Designing a nanobody against an mRNA interferase

The surface this nanobody covers on its target, an mRNA interferase, runs from a short helical stretch, across a glycine-containing loop, to a patch of strands and loops where arginines mingle with hydrophobic side chains. All structures and effects described here come from computation, and none was measured in an experiment.

Target sequence: MKRGDVYMVDLEPTHGREQRGHRPVVIVSPDAFNQATQLPVVAPITNGGDFARRIGFAVPLEGTSTSGVIRCDQPRVLDLKARNGRRIETLPPEIMDEVLARLATLFE

Starting nanobody: QVQLQESGGGLVQAGGSLRLSCAASGRISDLSAVGWYRQAPGKERELVATIGRNGLPVYADSVRGRFTIARDNAKNTVYLQMNSLNPEDTAVYYCNAEYDDPETFDTTYYWGQGTQVTVSS

Backbone model:
Amino acid sequence: MKRGDVYMVDLEPTHGREQRGHRPVVIVSPDAFNQATQLPVVAPITNGGDFARRIGFAVPLEGTSTSGVIRCDQPRVLDLKARNGRRIETLPPEIMDEVLARLATLFE
Amino acid sequence: QVQLQESGGGLVQAGGSLRLSCAASGRISDLSAVGWYRQAPGKERELVATIGRNGLPVYADSVRGRFTIARDNAKNTVYLQMNSLNPEDTAVYYCNAEYDDPETFDTTYYWGQGTQVTVSS
């Protein structure tokens, strides 16, 4: 689990549905933290988030296999193993620099 | 699951004012953002103003300084005060809400039916 890796993760079953939802997330926590804890901090990748984009906390994906926006306003810890996480790709450094810059402003 | 009901539209002379209200059937404090879009005939729907959970407003450039959005969580209502109206503000105004599901990461959008605002010269 490395910073910038995109994982597809299983979601909780909803309202008696038989199929699990699948949602991409990007790892934003440092590699050393991920290795030590096995509980990385991730940002979800969604198709929505118009308000987050307008206030500068949704980073669009361009030139990647995964489509959507990275929700820098919704960081969270996920257990990727428990959610059957599968690595899809690693995002380019330019996208990750923007994501980390947005996340850093949450702590200023 | 959220129903939005607009009111306060109508006909007004240029330079006049209107106040739009949007009542929600669910708690607006649970919504990630709530606000107003508008659509003039033959044009795309465009943002007018929106306000997040923390009360941070965002305005379109064309309405900044003339329009004020406010949210009243206790009354479950969002307001749009429109001052210094001009004929280019003529449109159907739609209340809009955005809900981010914390479990599925899905964003759901809700729309009202719209209220007509007509500004005559």
């Amino acid at each position: 689990m490395k910073r910038g890796d995109v994982y597809m993760v299983d979601l909780e079953p909803t309202h008696g549905r038989e199929q699990r939802g699948h949602r991409p997330v990007v790892i934003v926590s440092p590699d050393a933290f991920n290795q030590a804890t096995q509980l990385p901090v991730v940002a979800p990748i969604t198709n929505g988030g118009d308000f987050a984009r307008r206030i500068g906390f949704a980073v669009p994906l361009e030139g990647t296999s995964t489509s959507g926006v990275i929700r820098c306003d919704q960081p969270r810890v996920l257990d990727l193993k428990a959610r059957n996480g599968r690595r899809i790709e690693t995002l380019p450094p330019e996208i990750m620099d923007e994501v980390l810059a947005r996340l850093a402003t949450l702590f200023e | 699951q959220v129903q939005l009901q607009e009111s306060g539209g109508g006909l007004v002379q240029a330079g006049g004012s209107l106040r739009l209200s949007c009542a929600a059937s669910g708690r607006i404090s649970d919504l990630s953002a709530v606000g107003w879009y508008r659509q003039a005939p033959g044009k795309e729907r465009e943002l007018v103003a929106t306000i997040g959970r923390n009360g941070l407003p965002v305005y379109a450039d064309s309405v900044r300084g003339r329009f004020t959005i406010a949210r009243d969580n206790a009354k479950n209502t969002v307001y749009l005060q429109m001052n210094s109206l001009n004929p280019e503000d003529t449109a159907v105004y739609y209340c809009n809400a955005e809900y981010d599901d914390p479990e599925t990461f899905d964003t759901t959008y809700y729309w009202g039916q719209g209220t007509q605002v007509t500004v005559s010269s």

Numbering is sequential along each chain, with no antibody scheme applied. At the start, the nanobody's CDR1, CDR2 and framework meet target Phe51, Arg54 and Ile55 in the helix. Its CDR3 reaches from target Gly48 and Gly49 to the patch around Leu11, Arg23, Arg71 and Arg76. Every mutation is in the nanobody, and each design is built on and compared with the current lead, initially the starting sequence.

1. What do Gly52→Ala, Pro102→Ala and Thr104→Gly do together? Predicted binding is much weaker. In the lead, Gly52 of CDR2 grazes target Phe51. In CDR3, the Pro102 backbone hydrogen-bonds to target Arg76, while Thr104 rests on target Leu11 and bonds through its backbone to target Arg23. The mutant cannot be placed reliably, so its contacts are unknown. A floppier CDR3 is one possible cause.

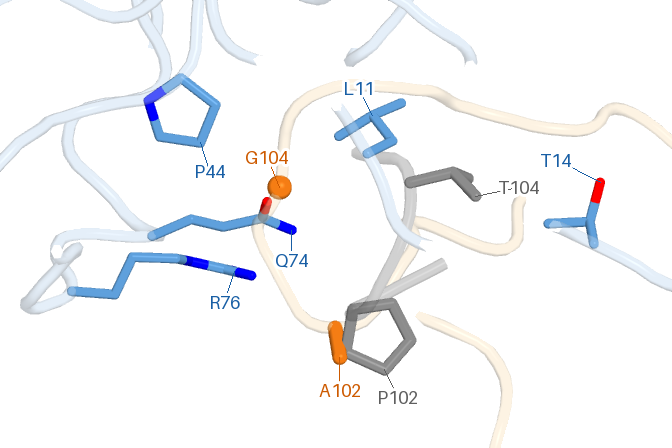
Thr104→Gly and Pro102→Ala, overlaid on the lead's pose near target Leu11 and Arg76, with old side chains gray, new ones orange and target residues blue. These views use one predicted model apiece and draw its polar contacts as dashes; only those that persist from model to model count as bonds in the text.

2. How does the combination of Leu56→Ile, Asp106→Glu and Thr107→Glu fare? The calculation strongly disfavors it. Leu56 of CDR2 lies against target Ile55, and in CDR3 Asp106 forms a salt bridge with target Arg23 while Thr107 sits on target Gly48. No dependable model of the new complex emerges. A long, charged side chain may fit poorly against glycine, but the mutations cannot be judged separately.

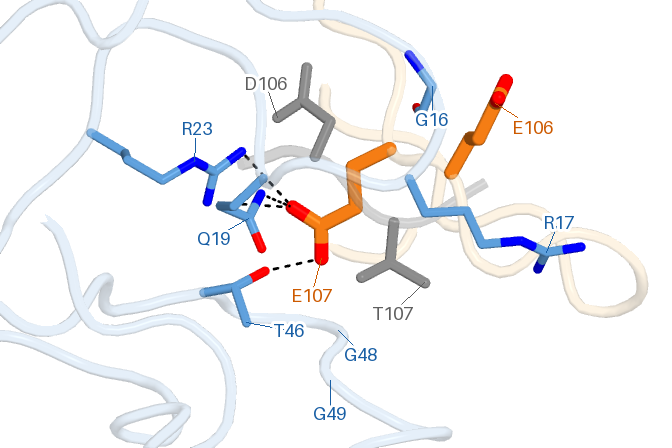
Thr107→Glu and Asp106→Glu, with target Arg23, Gly48 and Gly49.

3. What follows from Glu98→Phe in CDR3? Predicted affinity falls sharply. Glu98 lies against target Gly49 and hydrogen-bonds to the backbone of target Asp50 and Phe51. A carboxylate suits the exposed backbone NH groups typical of the start of a helix. A phenyl ring cannot replace those bonds, which probably explains why the mutant finds no convincing placement.

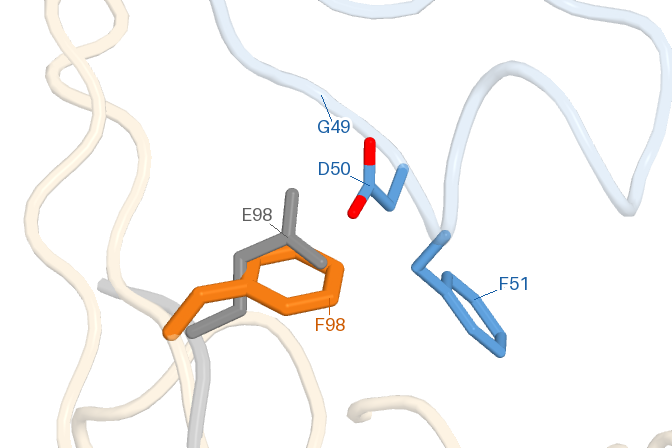
Glu98→Phe, overlaid on the lead's pose beside target Gly49, Asp50 and Phe51.

4. What is the effect of Gly52→Ile, Thr104→Tyr and Phe105→Tyr? Predicted binding is greatly reduced, and the binding mode becomes uncertain. Phe105 of CDR3 nestles among target Leu11, Arg23, Pro44 and Arg76, where an added hydroxyl might lack room or a partner. The other mutations add bulk near target Phe51 and Leu11, so crowding at any of these sites could contribute.

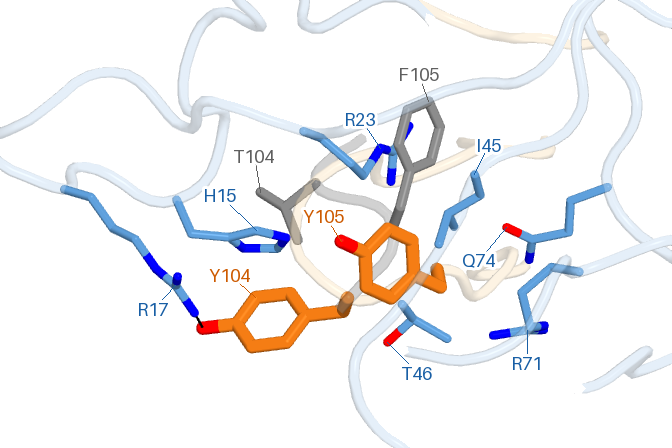
Phe105→Tyr and Thr104→Tyr, with target Arg23, Thr46 and Arg71.

5. What does Thr107→Met do alone? Predicted binding is far weaker. The compact, branched threonine lies against target Gly48, essentially against the target's main chain. The methionine version yields no trustworthy pose, suggesting that a long, flexible side chain is a poor match for this spot.

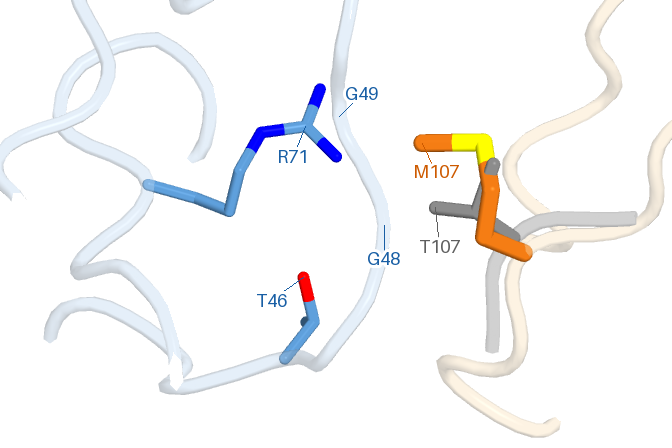
Thr107→Met, overlaid on the lead's pose near target Thr46, Gly48 and Arg71.

6. How do Ser32→Ile, Ile51→Leu and Pro102→Tyr compare with the lead? They are heavily disfavored by the calculation. Ser32 of CDR1 and Ile51 of CDR2 only brush target Phe51, and Pro102 bonds to target Arg76 through its backbone. The mutations could alter loop shapes, but with no reliable structure for the mutant, the contacts do not explain the loss.

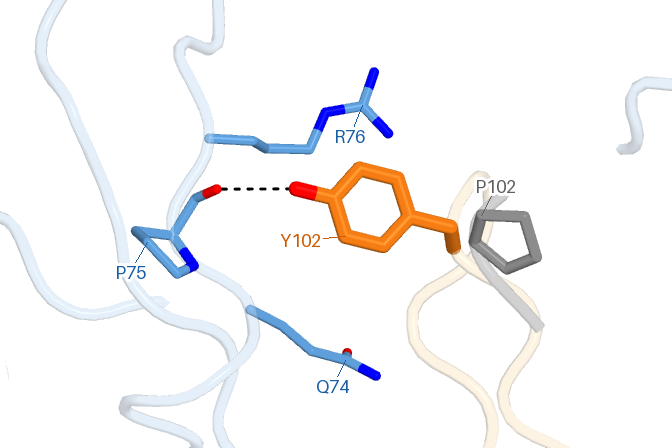
Pro102→Tyr, with target Gln74, Pro75 and Arg76.

7. What happens with Pro102→Glu, Thr104→Ser and Tyr109→Asp, all in CDR3? Predicted affinity falls steeply, leaving the pose in doubt. Tyr109 covers target Gly48 and Asp50, hydrogen-bonding to Asp50 and to the backbone of Gly49 and Asp50. Aspartate would remove the ring and bring a negative charge toward an acidic target residue. Serine also offers target Leu11 less surface, so the cost may be shared.

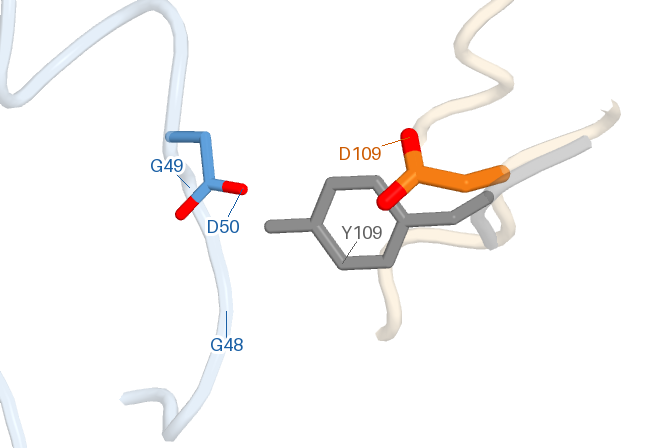
Tyr109→Asp, with target Gly48, Gly49 and Asp50.

8. Where do Ser32→Gly, Thr104→Gly and Tyr109→Ser leave the design? Predicted binding is much weaker, with no settled arrangement on the target. Each mutation shrinks a side chain, near target Phe51, Leu11 and Asp50 respectively. Serine keeps a hydroxyl at position 109, but probably holds it too close to the nanobody's backbone to reach the tyrosine's partners.

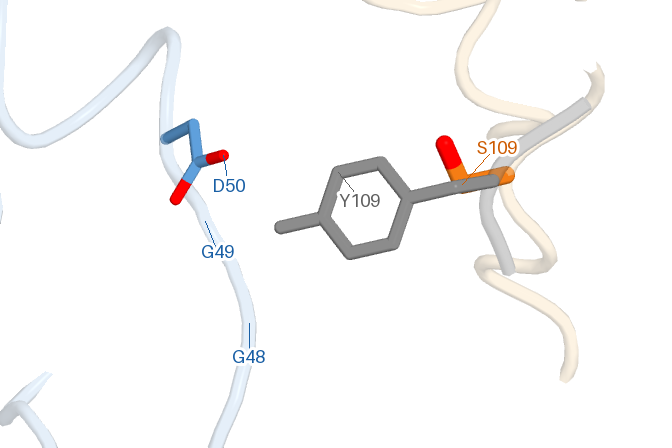
Tyr109→Ser, overlaid on the lead's pose beside target Gly48, Gly49 and Asp50.

9. What does Tyr109→Phe change? Predicted binding is reduced. This mutation keeps the ring and removes only the hydroxyl, yet the complex can no longer be modelled with confidence. The likely lesson is that the tyrosine's hydrogen bonding around target Gly49 and Asp50 matters, and that aromatic contact alone does not suffice.

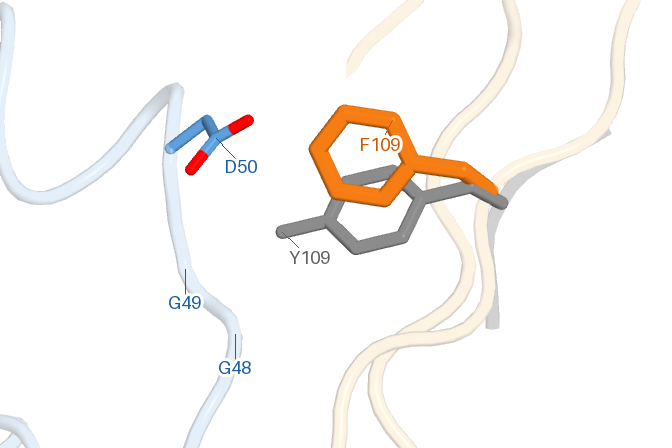
Tyr109→Phe, overlaid on the lead's pose next to target Gly48, Gly49 and Asp50.

10. How is Glu98→Asp scored? The calculation disfavors it by a wide margin and gives no firm pose. Aspartate retains the charge but is a methylene shorter, so it may fail to reach the backbone of target Asp50 and Phe51. Taken with the phenylalanine result, this suggests that the site needs both the carboxylate and the length of glutamate.

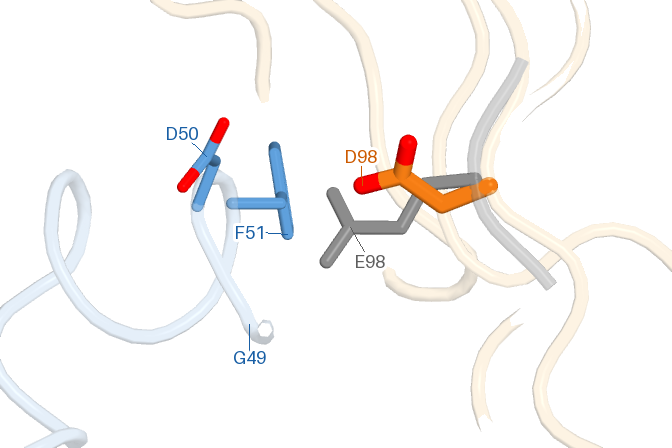
Glu98→Asp, overlaid on the lead's pose with target Gly49, Asp50 and Phe51.

11. What comes of Asp100→Glu, Asp106→Phe and Tyr109→Glu? Predicted affinity falls a long way. Asp100 of CDR3 forms a salt bridge with target Arg71 and a hydrogen bond with target Gln74, close to the like-charged target Asp73. The design lengthens this acid, removes the charge paired with target Arg23, and replaces the tyrosine beside target Asp50 with another acid. Its placement is unreliable, and the previous Tyr109 results make that last mutation a plausible contributor.

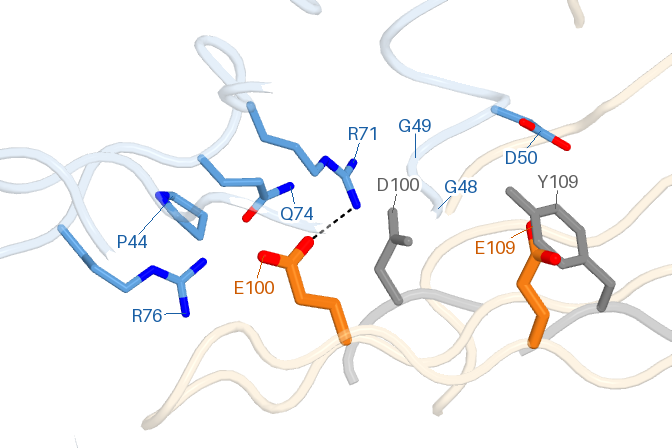
Asp100→Glu and Tyr109→Glu, with target Asp50, Arg71 and Gln74.

12. What do Ser32→Arg, Gly52→Asn and Leu56→Arg bring? Predicted binding is greatly reduced. The original residues skim target Phe51 or, in the case of Leu56, lean on target Ile55. Larger polar groups may suit this hydrophobic face poorly, and the arginines add positive charge near a helix that carries target Arg54. No credible pose is available to test either idea.

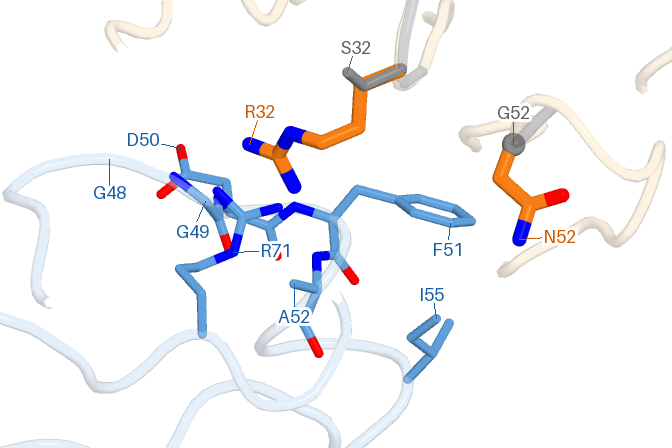
Ser32→Arg and Gly52→Asn, overlaid on the lead's pose near target Phe51 and Ile55.

13. What is the result of Thr50→Arg in CDR2? Predicted binding is far weaker. Thr50 sits against the ring of target Phe51, whereas the arginine mutant has no well-defined position on the target. The long side chain probably overfills the space, and its charge may be repelled by target Arg54.

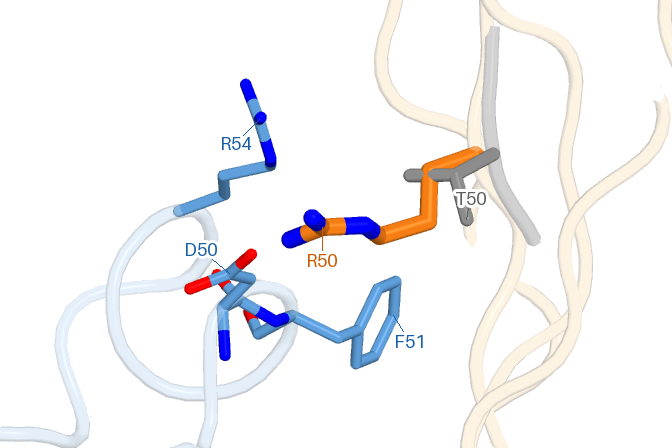
Thr50→Arg, overlaid on the lead's pose with target Asp50, Phe51 and Arg54.

14. How do Ile51→Pro, Glu98→Ala and Phe105→Leu perform? They are strongly disfavored by the calculation, which cannot settle on a complex. Alanine lacks the carboxylate that bonds to the target helix, leucine offers less surface to target Leu11 and Pro44, and proline may distort the base of CDR2. Given the single mutations of Glu98, losing that residue could be enough, so little can be concluded about the other two.

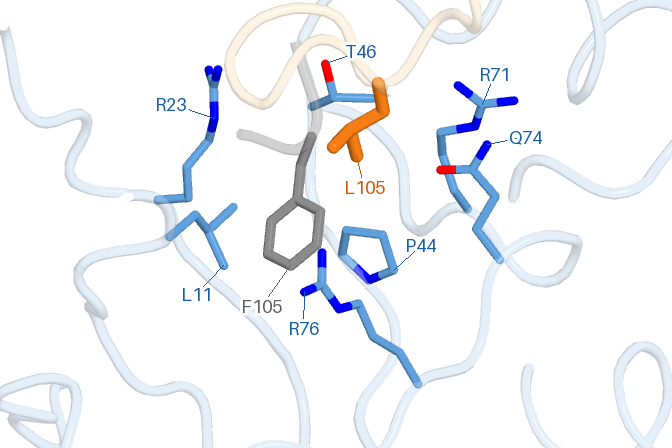
Phe105→Leu, with target Leu11, Arg23, Pro44 and Arg76.

15. What about Ser32→Leu, Gly52→Ala and Asp100→Glu? Predicted affinity falls markedly. The first two enlarge residues at the edge of target Phe51, and the third extends the acid paired with target Arg71. Tight space may be the issue, but the modelled pose is too uncertain to single out a cause.

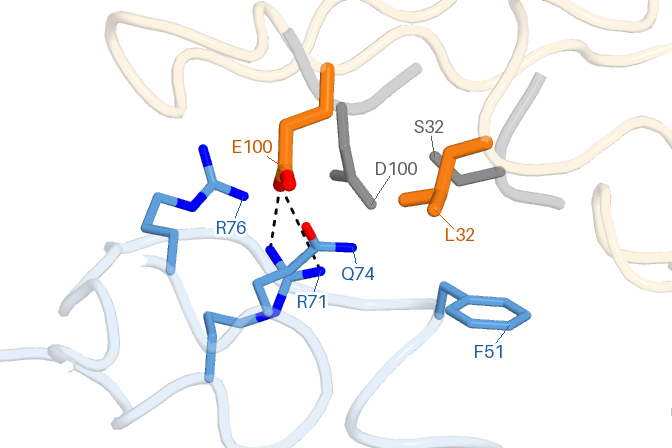
Asp100→Glu and Ser32→Leu, with target Phe51, Arg71 and Gln74.

16. What does Pro57→Thr in CDR2 do? Predicted binding is improved, and this design becomes the current lead. Neither proline nor threonine makes lasting contact with the target, so contacts do not account for the gain. An indirect effect on the shape or flexibility of CDR2 is possible.

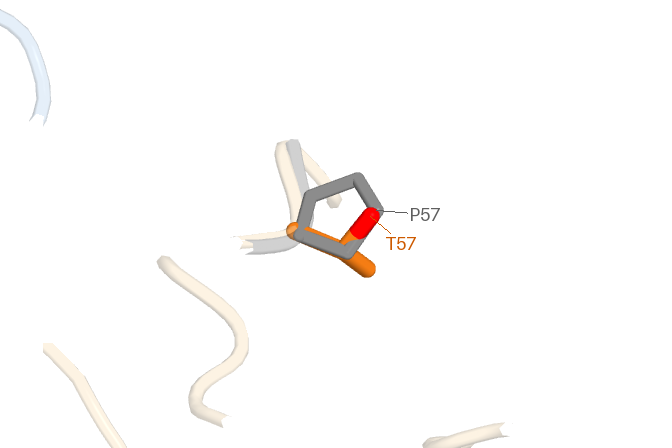
Pro57→Thr, with no target residue close enough to be drawn.

17. With Thr57 in place, what does Asp100→Glu do alone? Predicted binding is weaker, so Asp100 stays. Glutamate keeps the salt bridge with target Arg71 and is no longer close to target Asp73, but loses the hydrogen bond to target Gln74. Nanobody Asp101 gains contact with target Pro13 and bonds to the backbone of target Thr14 and His15. Meanwhile, nanobody Leu56, Pro102 and Phe105 lose their links to target Ile55, Arg76 and Leu11 respectively. The longer acid appears to shift the interface, costing more than it gains.

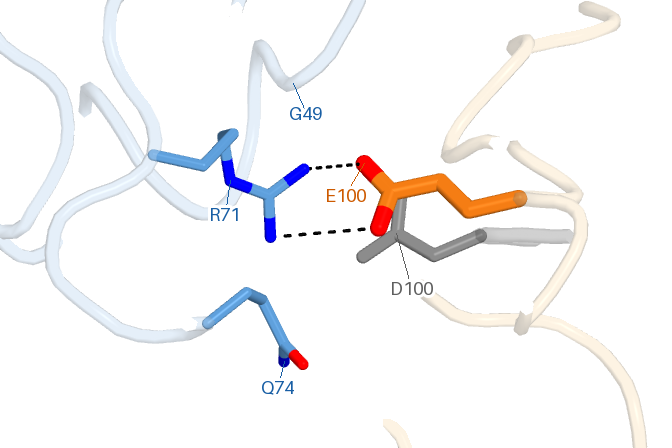
Asp100→Glu, with target Gly49, Arg71 and Gln74.

18. How do Thr50→Val, Thr104→Met and Asp106→Val work out? Predicted affinity rises, and all three join Thr57 in the current lead. Val50 keeps the contact with target Phe51, with a methyl in place of threonine's hydroxyl. Met104 gives up the backbone bond to target Arg23 but spreads across target Leu11, Glu12, Pro13 and Arg20. Val106 only grazes target Arg23, so the salt bridge is dispensable in this combination. Elsewhere, nanobody Glu103 meets target Thr14 and Thr107 bonds to target Arg71, while Leu56 leaves target Ile55. Broader nonpolar contact may explain the gain, though no single mutation can be credited.

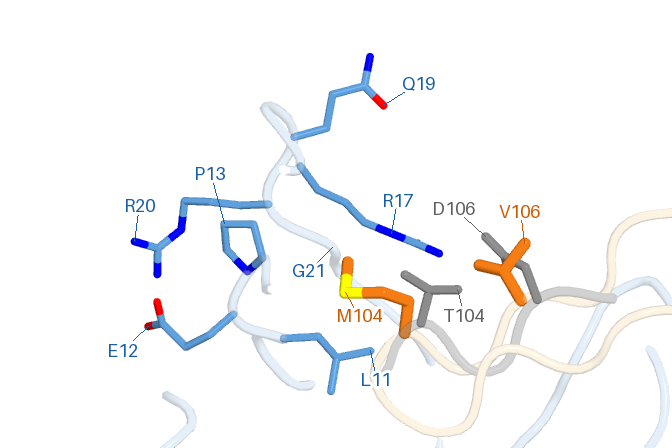
Thr104→Met and Asp106→Val, with target Leu11, Glu12, Pro13 and Arg20.

19. What do Asn54→Gly, Pro102→Ile and Thr107→Val add? Predicted binding is stronger, and all three are kept. Gly54 in CDR2 drops asparagine's faint contact with target Phe51, while nanobody Leu56 now rests on both Phe51 and Ile55 of the target. Ile102 retains the backbone bond to target Arg76 and adds contact with target Gln74. Val107 loses threonine's bond to target Arg71, but stays on target Gly48 and bonds through its backbone to target Asn47. Unlike methionine, valine preserves threonine's shape, which may be why it fits. Again, the gain belongs to the set.

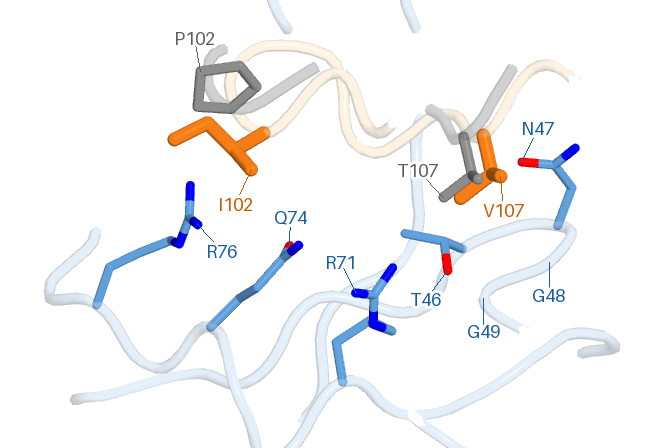
Thr107→Val and Pro102→Ile, with target Asn47, Gly48, Gln74 and Arg76.

This last design is the best overall. It carries Thr50→Val, Asn54→Gly, Pro57→Thr, Pro102→Ile, Thr104→Met, Asp106→Val and Thr107→Val. Its interface is modelled with confidence, and its predicted binding is far stronger than that of the starting nanobody.

Final nanobody: QVQLQESGGGLVQAGGSLRLSCAASGRISDLSAVGWYRQAPGKERELVAVIGRGGLTVYADSVRGRFTIARDNAKNTVYLQMNSLNPEDTAVYYCNAEYDDIEMFVVTYYWGQGTQVTVSS

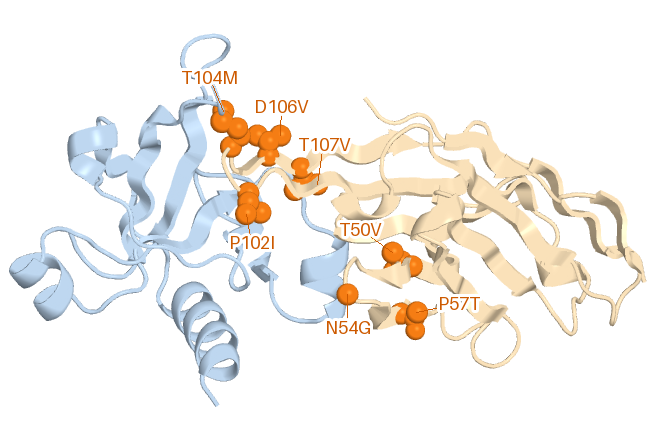
The whole final complex, with the target pale blue, the nanobody pale orange and the side chains that differ from the start as orange spheres.

What does this target want from a binder? The predictions favor precisely placed polar groups in CDR3: Glu98 at the backbone of target Asp50 and Phe51, Tyr109 with its hydroxyl at target Gly49 and Asp50, and the short Asp100 at target Arg71 and Gln74. Even conservative replacements at these positions reduce predicted binding.

Around them, the predictions favor nonpolar side chains of suitable size. Nanobody Ala33, Val50 and Leu56 surround target Phe51, with framework Tyr37 and Leu47 meeting target Arg54. Ile102 lies on target Gln74, Met104 on target Leu11 and Pro13, and Val107 on target Gly48. Phe105 sits among target Leu11, Arg23, Val25, Pro44 and Arg76, although it was never mutated alone. The new nonpolar residues are supported only in combination, as are Gly54 and Val106, while Thr57 helps for reasons the contacts do not reveal.

The calculations argue against arginine at nanobody position 50, methionine at 107, and changing the length or hydrogen-bonding groups of residues 98, 100 and 109. Enlarging Ser32 or Gly52 also appears only in disfavored combinations, which is weaker grounds for caution.